# Designing a nanobody against a Roseateles tetratricopeptide repeat protein

Target, a tetratricopeptide repeat protein from Roseateles, possibly one domain of it: MEPGDYYMLGSLRMREAKLESAAQCFEHDIALASKTGTYYFLGSSAIRLADLMLRLNNPSRAKEVMALVDDETGEYIDGAGFRTKAVLLREAEEQLIHRPSAE

Starting nanobody, numbered sequentially rather than by an antibody scheme: QVQLQESGGGLVQAGGSLRLSCAASGNGVSFKVMGWYRQAPGKERELVASILASILTNYADSVKGRFTISRDNAKNTVYLQMNSLKPEDTAVYYCAASRRVPYGTLEELEKKMSYWGQGTQVTVSS

Folding the sequences together gives this model.
């Protein structure tokens, strides 16, 4: 598998609504980009992973991976509308302030 | 006006350790990637280690397991812990940084580093 292969697989898993599997794919793509020094898909995988981490109640991880997203190009569109790095960061901060209960 | 300033270089015997530091001289600059390069006499400059957003590290094969890059975002400072030093590690070490997340390849990263220190000499004697 090369950088970009897991990005494509993760995107498929998102369309199938397999959110945890999609997140694992984007995590793998980021790790492979780092290992190979090939960054063409890094930002794309990172912003999608961040969005998934928010949907999975992990705002700290979402915020962390958004550091890999360029401030000027960090836009992402899903079926629910237009998502930007700024929007996702605001949502992550809101989750951190209101910390979801463990149960 | 931001300048990178290296410190911690010097003379050390083989097997020894050094810790390099590189601090930005100004406030308010947020770097997306920081790294260390080195150049020995008569050789091309090479990447030693890089750190993206404090979470993704990359190392030259020749230093893996011996060197560790880390950074303190609050102080805008990057570190290189150098253990088990060998005479072939002798070089001028340069700190470099960019405000942009890298795109493309690691080989292209050096050309996109916009900020460079003046270098600090590391000499490892046998």

Every structure and outcome here is a prediction, with no experimental measurement behind it.

## Trial 1: Asn58 to Leu, Gly104 to Val

The binder's Asn58 and Gly104 hydrogen-bond to the target backbone at Ser34 and Tyr39, respectively. How do hydrophobic replacements fare?

Result: The pair is predicted to be damaging, so the starting design remains the template, the best design so far. Leu58 trades its hydrogen bond for contact with target Gly37. Val104 keeps its backbone bond, but binder Pro102 and Leu106 lose packing against target Tyr39, suggesting a displaced loop.

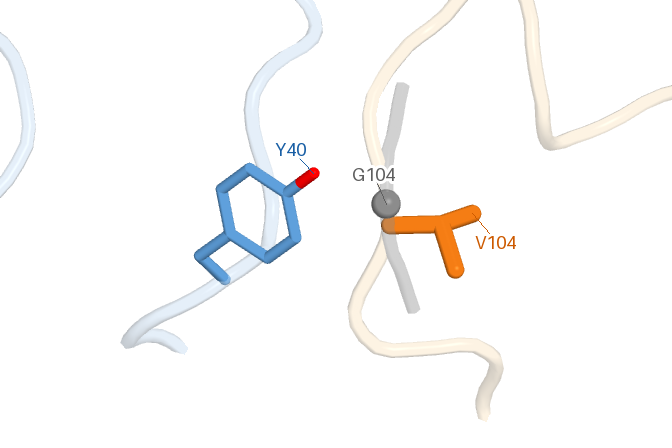
Gly104 to Val near target Tyr40, with the old residue gray, the new orange and the target blue. Here and below, any dashes link polar atoms that lie close in one sampled model; the text goes by what most predictions agree on, which may be fewer bonds.

## Trial 2: Ile55 to Leu, Leu56 to Val, Arg100 to Asn, Tyr103 to Phe

Binder Ile55 and Leu56 share target Leu68, Arg100 pairs with target Asp70 and Glu72, and Tyr103 meets target Tyr40. What follows from three conservative swaps and one removed charge?

Result: The variant greatly underperforms in silico. No reliable binding pose emerges; one possible cause is that neutral Asn cannot form arginine's salt bridges.

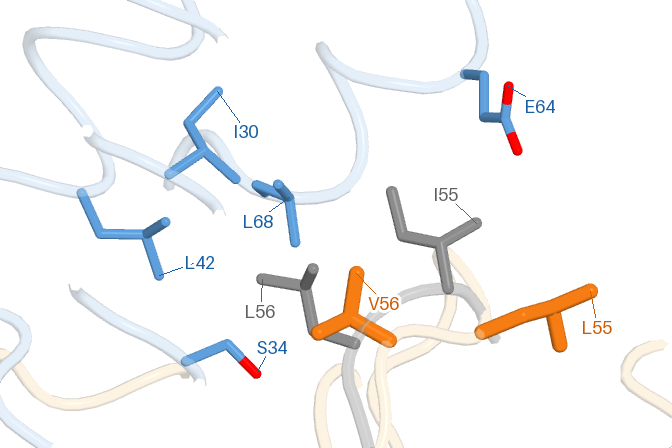
Leu56 to Val and Ile55 to Leu, overlaid on the template's pose, near target Ile30, Glu64 and Leu68.

## Trial 3: Leu52 to Val, Ile55 to Pro, Asn58 to Tyr, Pro102 to Ala

Binder Leu52 and Ile55 touch target Leu68, Asn58 bonds to target Ser34, and Pro102 rests on target Tyr39. What does reshaping both loops do?

Result: It is predicted to be severely deleterious. The binder cannot be placed confidently, perhaps because adding one proline and removing another alters the loop conformations.

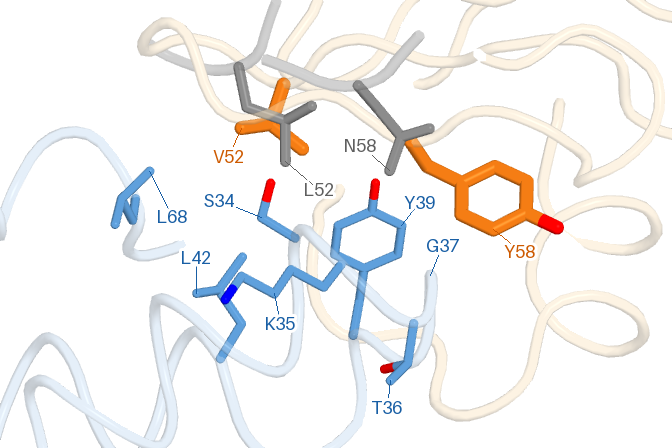
Asn58 to Tyr and Leu52 to Val near target Ser34, Gly37 and Leu68.

## Trial 4: Lys32 to Tyr, Val101 to Phe

Binder Lys32 forms a salt bridge with target Asp71, while Val101 lies against target Leu68 and Asp70. Do aromatic rings suit these sites?

Result: Together they are predicted to be highly damaging. The docking becomes uncertain, plausibly through a lost charge pair or crowding by Phe101.

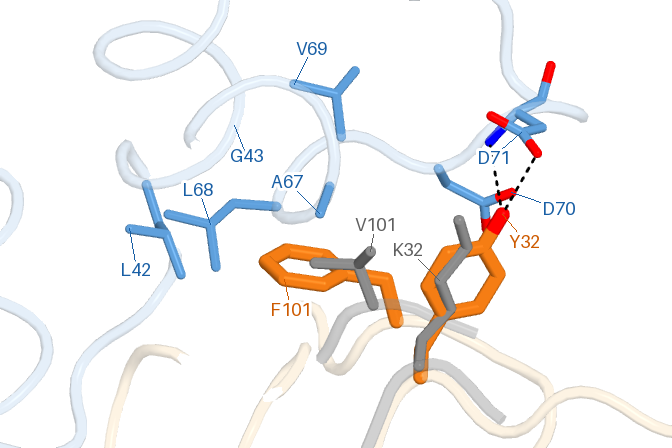
Val101 to Phe and Lys32 to Tyr near target Leu68, Asp70 and Asp71.

## Trial 5: Tyr103 to Met, Thr105 to His

Binder Tyr103 leans on target Tyr40, which Thr105 only grazes. What happens when one position loses a ring and the other gains one?

Result: This design underperforms the template in silico. His105 reaches target Thr38, but Met103 merely brushes target Tyr39. A flexible chain may substitute poorly for a broad aromatic face.

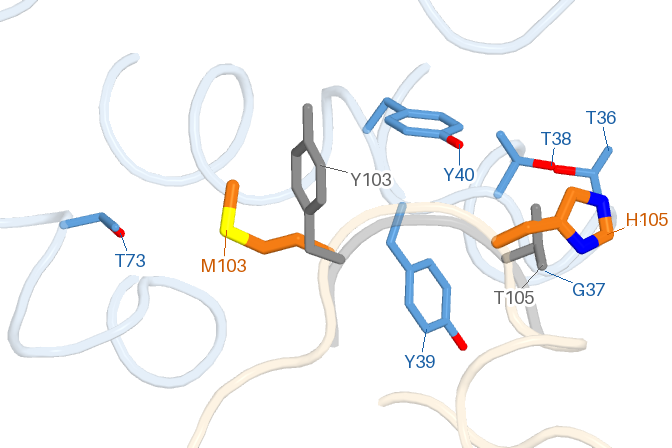
Thr105 to His and Tyr103 to Met near target Thr38, Tyr39 and Tyr40.

## Trial 6: Thr105 to Asn, Leu106 to Arg

Binder Thr105 skims the surface, while Leu106 contacts target Gly37 and Tyr39 and shares a backbone hydrogen bond with the former. How does this edge respond to greater polarity?

Result: The pair is predicted to be beneficial and enters the template. Arg106 retains only the packing against target Gly37, and Asn105 touches little. Elsewhere, binder Asn58 gains a hydrogen bond to target Lys35's backbone and Glu108 gains one to target Tyr40, so the benefit may be indirect.

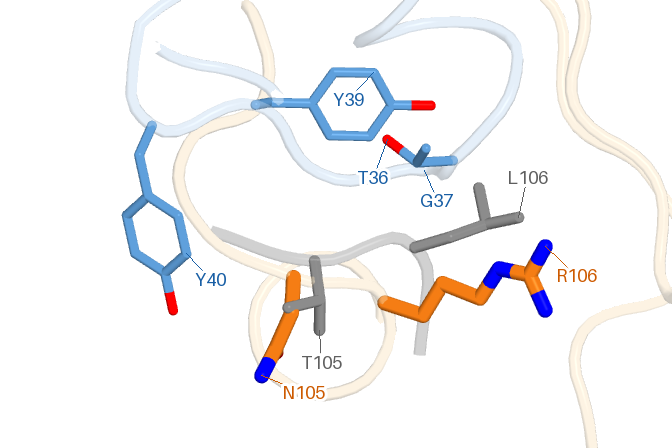
Leu106 to Arg and Thr105 to Asn near target Gly37, Tyr39 and Tyr40.

## Trial 7: Thr57 to Ile, Tyr103 to His

Binder Thr57 bonds through its backbone to target Ser34, and Tyr103 sits against target Tyr40. How much do their side chains matter?

Result: The replacements are predicted to be strongly deleterious. Ile57 preserves the backbone bond, but His103 only grazes target Tyr39, and binder Asn58 releases target Lys35. The smaller, more polar ring probably packs less well.

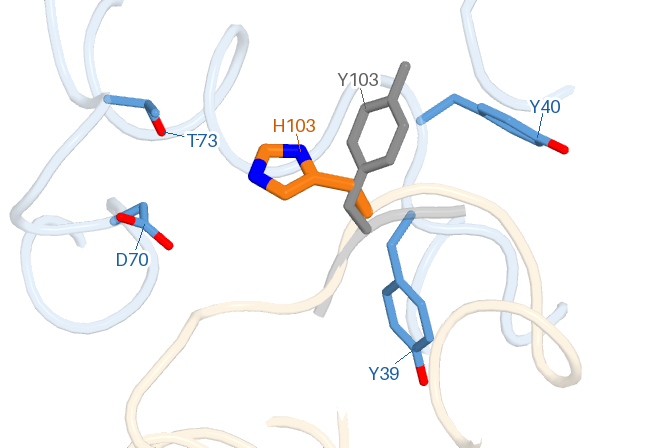
Tyr103 to His near target Tyr39, Tyr40 and Asp70.

## Trial 8: Val101 to Pro, Pro102 to Leu

Binder Val101 contacts target Leu68 and Asp70, and Pro102 contacts target Tyr39. What if the proline moves one position earlier?

Result: In silico, the variant underperforms by a wide margin. Pro101 keeps valine's partners, while Leu102 scarcely reaches target Tyr39. Binder Tyr103 shifts from target Tyr40 to Leu42, Gly43 and Leu68, suggesting that CDR3 is reshaped.

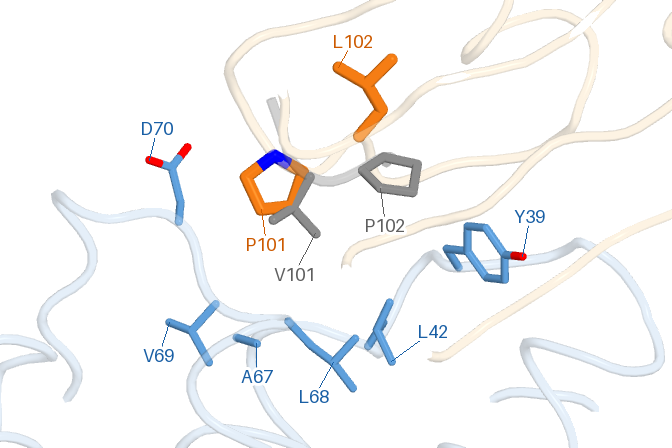
Val101 to Pro and Pro102 to Leu near target Tyr39, Leu68 and Asp70.

## Trial 9: Leu52 to Trp, Val101 to Leu, Gly104 to Leu, Glu108 to Trp

Binder Leu52 and Val101 meet target Leu68, while Gly104 and Glu108 hydrogen-bond to target Tyr39 and Tyr40. How does the interface take larger residues?

Result: The set is predicted to be very damaging. No dependable pose remains, and overcrowding is a reasonable guess at why.

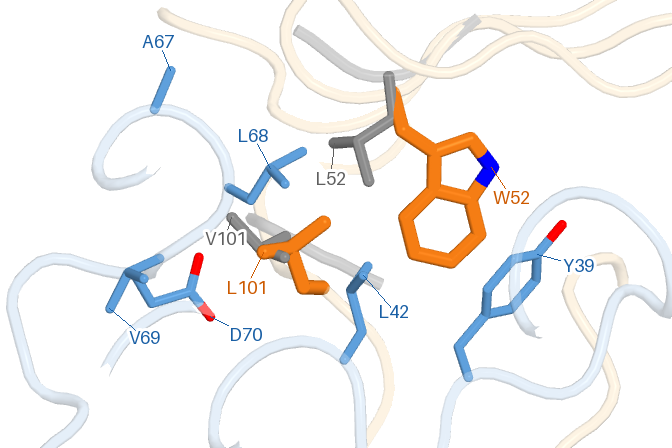
Val101 to Leu and Leu52 to Trp near target Tyr39, Leu68 and Asp70.

## Trial 10: Met34 to Val, Leu109 to Met

Binder Met34 has no lasting target contact, and Leu109 just brushes target Tyr39. Do such peripheral mutations register?

Result: They are predicted to be advantageous, and both carry forward. Val34 and Met109 touch no more than their predecessors did, so the contacts do not explain the gain.

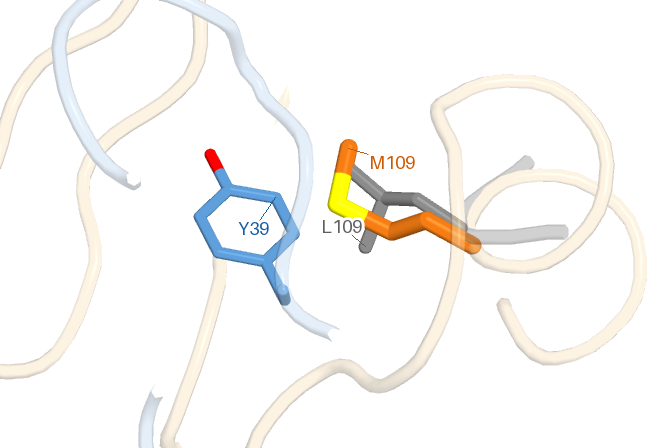
Leu109 to Met beside target Tyr39.

## Trial 11: Ile55 to Phe, Thr57 to Leu, Val101 to Lys, Pro102 to Ile

These binder positions touch target Glu64, Ser34, Leu68 with Asp70, and Tyr39, respectively. What do added bulk and a positive charge bring?

Result: The combination underperforms in silico. Phe55 and Ile102 reach target Leu68, but binder Leu52 and Lys101 no longer pack there. Lys101 touches target Asp70 without a salt bridge, so its charge may go uncompensated.

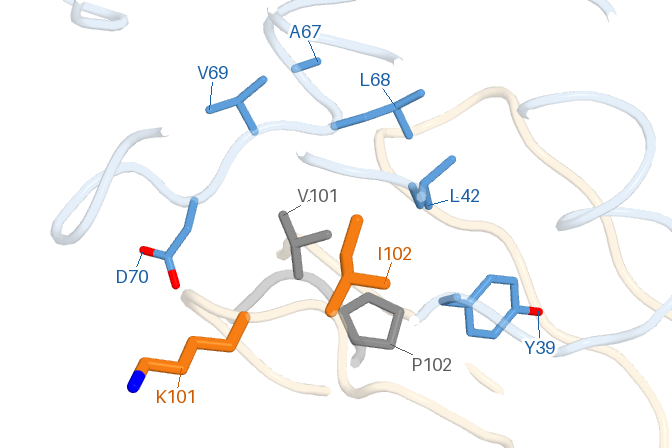
Val101 to Lys and Pro102 to Ile near target Tyr39, Leu68 and Asp70.

## Trial 12: Leu52 to Ser, Leu56 to Val, Tyr103 to Trp, Glu108 to Ser

Both binder leucines cover target Leu68, while Tyr103 and Glu108 engage target Tyr40. What comes of shrinking three residues and enlarging one?

Result: The change is predicted to be sharply deleterious. The complex is too uncertain to read, though shorter side chains could leave target Leu68 exposed.

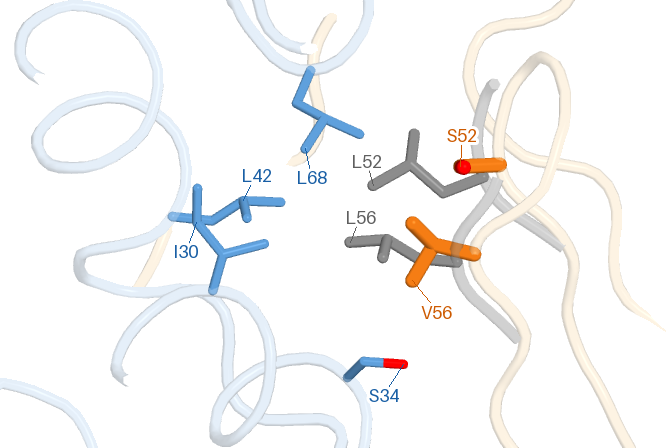
Leu56 to Val and Leu52 to Ser, overlaid on the template's pose, near target Ile30, Ser34 and Leu68.

## Trial 13: Lys32 to Thr, Leu56 to Thr, Arg100 to Asn, Glu108 to Phe

Binder Lys32 sits near the like-charged target Lys85, and Leu56 spans target Ile30, Ser34 and Leu68. Arg100 pairs with target Asp70 and Glu72, and Glu108 bonds to target Tyr40. How does a less charged surface fare?

Result: It underperforms heavily in silico. Thr56 keeps only target Ser34, and neither Asn100 nor Phe108 holds a steady contact. These losses likely outweigh any relief of repulsion.

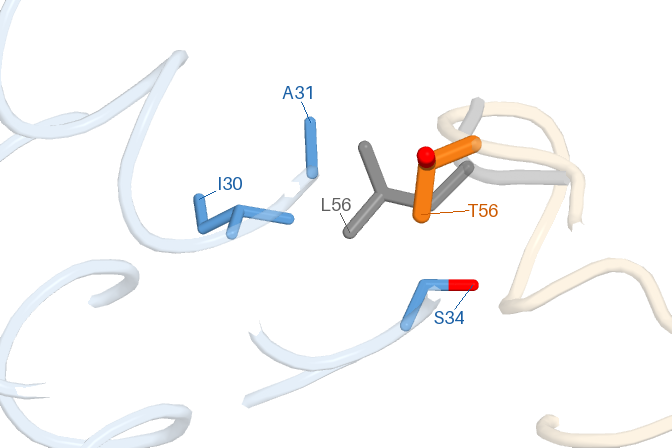
Leu56 to Thr near target Ile30, Ala31 and Ser34, with the old binder overlaid on the new pose.

## Trial 14: Lys32 to Ile, Ala53 to Ile, Val101 to His, Gly104 to Trp

Binder Lys32 neighbors target Lys85, while Ala53, Val101 and Gly104 meet target Ala67, Leu68 and Tyr39, respectively. What if the lysine goes and the three small residues grow?

Result: This is predicted to be severely damaging. The binder finds no well-defined position, possibly because the bulk obstructs close approach.

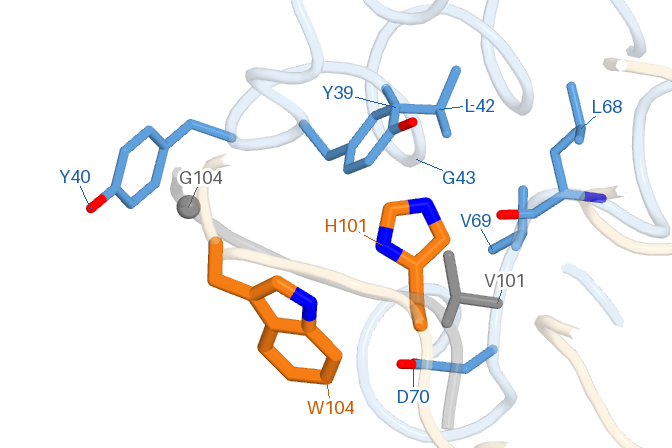
Val101 to His and Gly104 to Trp near target Tyr39, Leu68 and Asp70.

## Trial 15: Lys32 to His, Val101 to Met, Arg106 to Thr, Met109 to Phe

Binder Lys32 remains near target Lys85, and Val101 against target Leu68 and Asp70. Arg106 and Met109 lightly touch target Gly37 and Tyr39. What does exchanging all four do?

Result: The exchange is predicted to be deleterious. Met101 preserves valine's contacts, but binder Leu52 moves from target Leu68 to Tyr39, and Glu108 loses packing against target Tyr40. The cost may lie in those rearrangements.

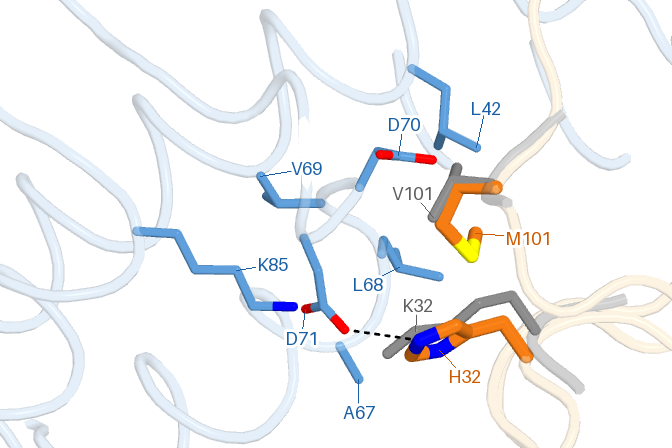
Val101 to Met and Lys32 to His near target Leu68, Asp70 and Lys85.

## Trial 16: Val33 to Asn, Ala53 to Gly, Ser54 to Asn, Pro102 to Leu

Binder Val33 and Ser54 lack steady contacts, while Ala53 and Pro102 rest on target Ala67 and Tyr39. What might two asparagines and a freer backbone do?

Result: The variant outperforms in silico and becomes the template. The new residues touch little, but binder Leu56 and Tyr103 gain target Tyr39, and Lys32 leaves target Lys85, although Leu56 gives up target Ile30. The loops may settle better. Pro102 to Leu also appeared in the damaging trial 8, so its companions seem to matter.

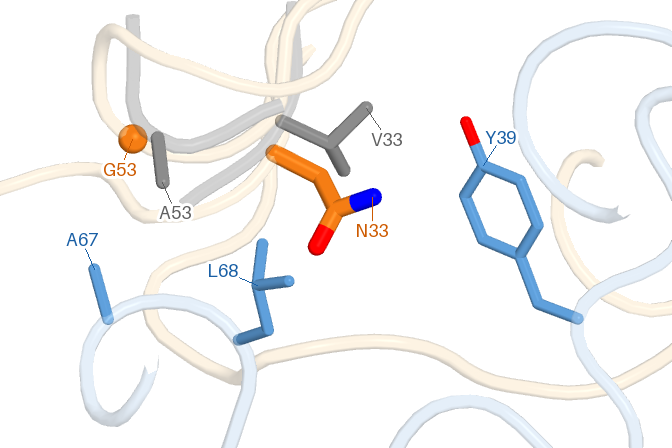
Ala53 to Gly and Val33 to Asn near target Tyr39, Ala67 and Leu68.

## Trial 17: Leu102 to Phe, Met109 to Phe

Binder Leu102 grazes target Tyr39, and Met109 now packs against it. Does that ring favor aromatic neighbors?

Result: The pair is predicted to be damaging. Phe109 keeps the contact, Phe102 makes no steady one, and binder Lys32 loses the template's salt bridge to target Asp71. The rings seem to add bulk without extra packing of their own.

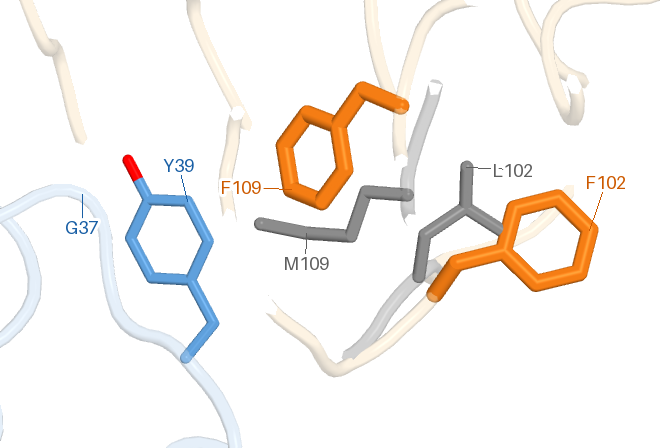
Met109 to Phe and Leu102 to Phe near target Gly37 and Tyr39.

## Trial 18: Leu56 to Ile, Thr57 to Val, Asn58 to Tyr, Val101 to Ile

Binder Leu56 and Val101 both contact target Leu68, while Thr57 and Asn58 hydrogen-bond to target Ser34. How does a more hydrophobic version compare?

Result: It underperforms the template in silico. Both isoleucines stay well packed, and Tyr58 lies along target Lys35 to Gly37. However, both hydrogen bonds to target Ser34 disappear, as do polar links to target Asp71 and Tyr40, which the new packing probably cannot repay.

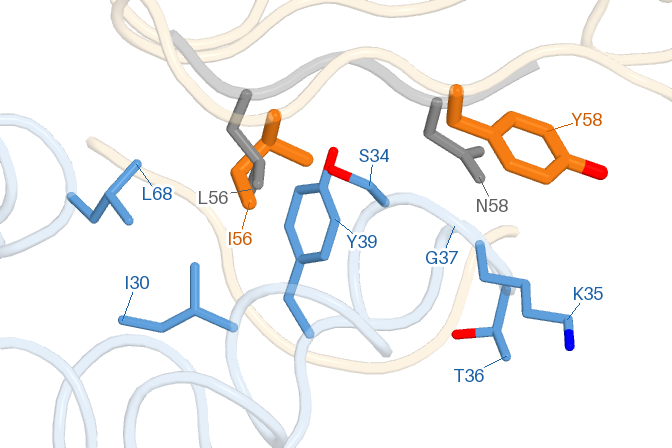
Leu56 to Ile and Asn58 to Tyr near target Ser34, Gly37 and Leu68.

## The final design

The best design comes from trial 16 and also carries the mutations of trials 6 and 10. It far outperforms the start in silico, with a confidently predicted interface.

Final nanobody: QVQLQESGGGLVQAGGSLRLSCAASGNGVSFKNVGWYRQAPGKERELVASILGNILTNYADSVKGRFTISRDNAKNTVYLQMNSLKPEDTAVYYCAASRRVLYGNREEMEKKMSYWGQGTQVTVSS

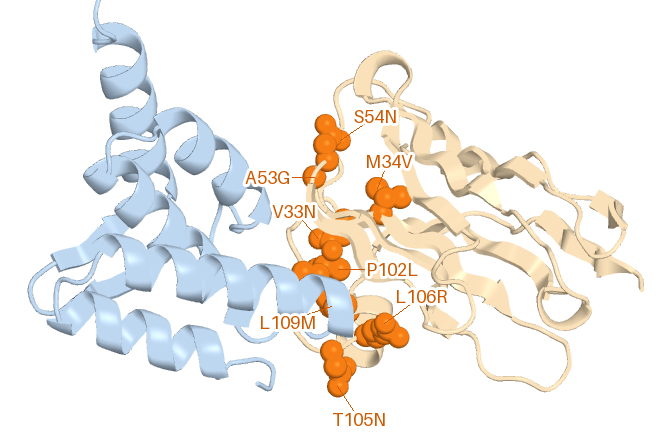
The final complex, with the target pale blue, the binder pale orange and side chains that differ from the start as orange spheres.

## What does this target want from a binder?

The predictions favor medium-sized aliphatic side chains around target Leu68, supplied by binder Leu52, Ile55, Leu56 and Val101. They also favor binder Tyr103, which finally packs against target Tyr39, Leu42 and Gly43 and hydrogen-bonds to the target backbone at Leu68 and Asp70.

Polar contacts surround this core. Binder Arg100 and Lys32 complement the target's acidic Asp70 to Glu72 stretch, Thr57 and Asn58 bond to target Ser34, Gly104 pairs with the backbone of target Tyr39, and Asn105 and Glu108 bond to target Tyr40.

The predictions disfavor enlarging or shortening the core side chains, replacing binder Tyr103 or Gly104, removing the charge of Arg100, and trading hydrogen bonds for hydrophobic bulk. Mutations always came in groups, so each positional preference is an inference. Still, every predicted gain kept the core residues and changed positions around them.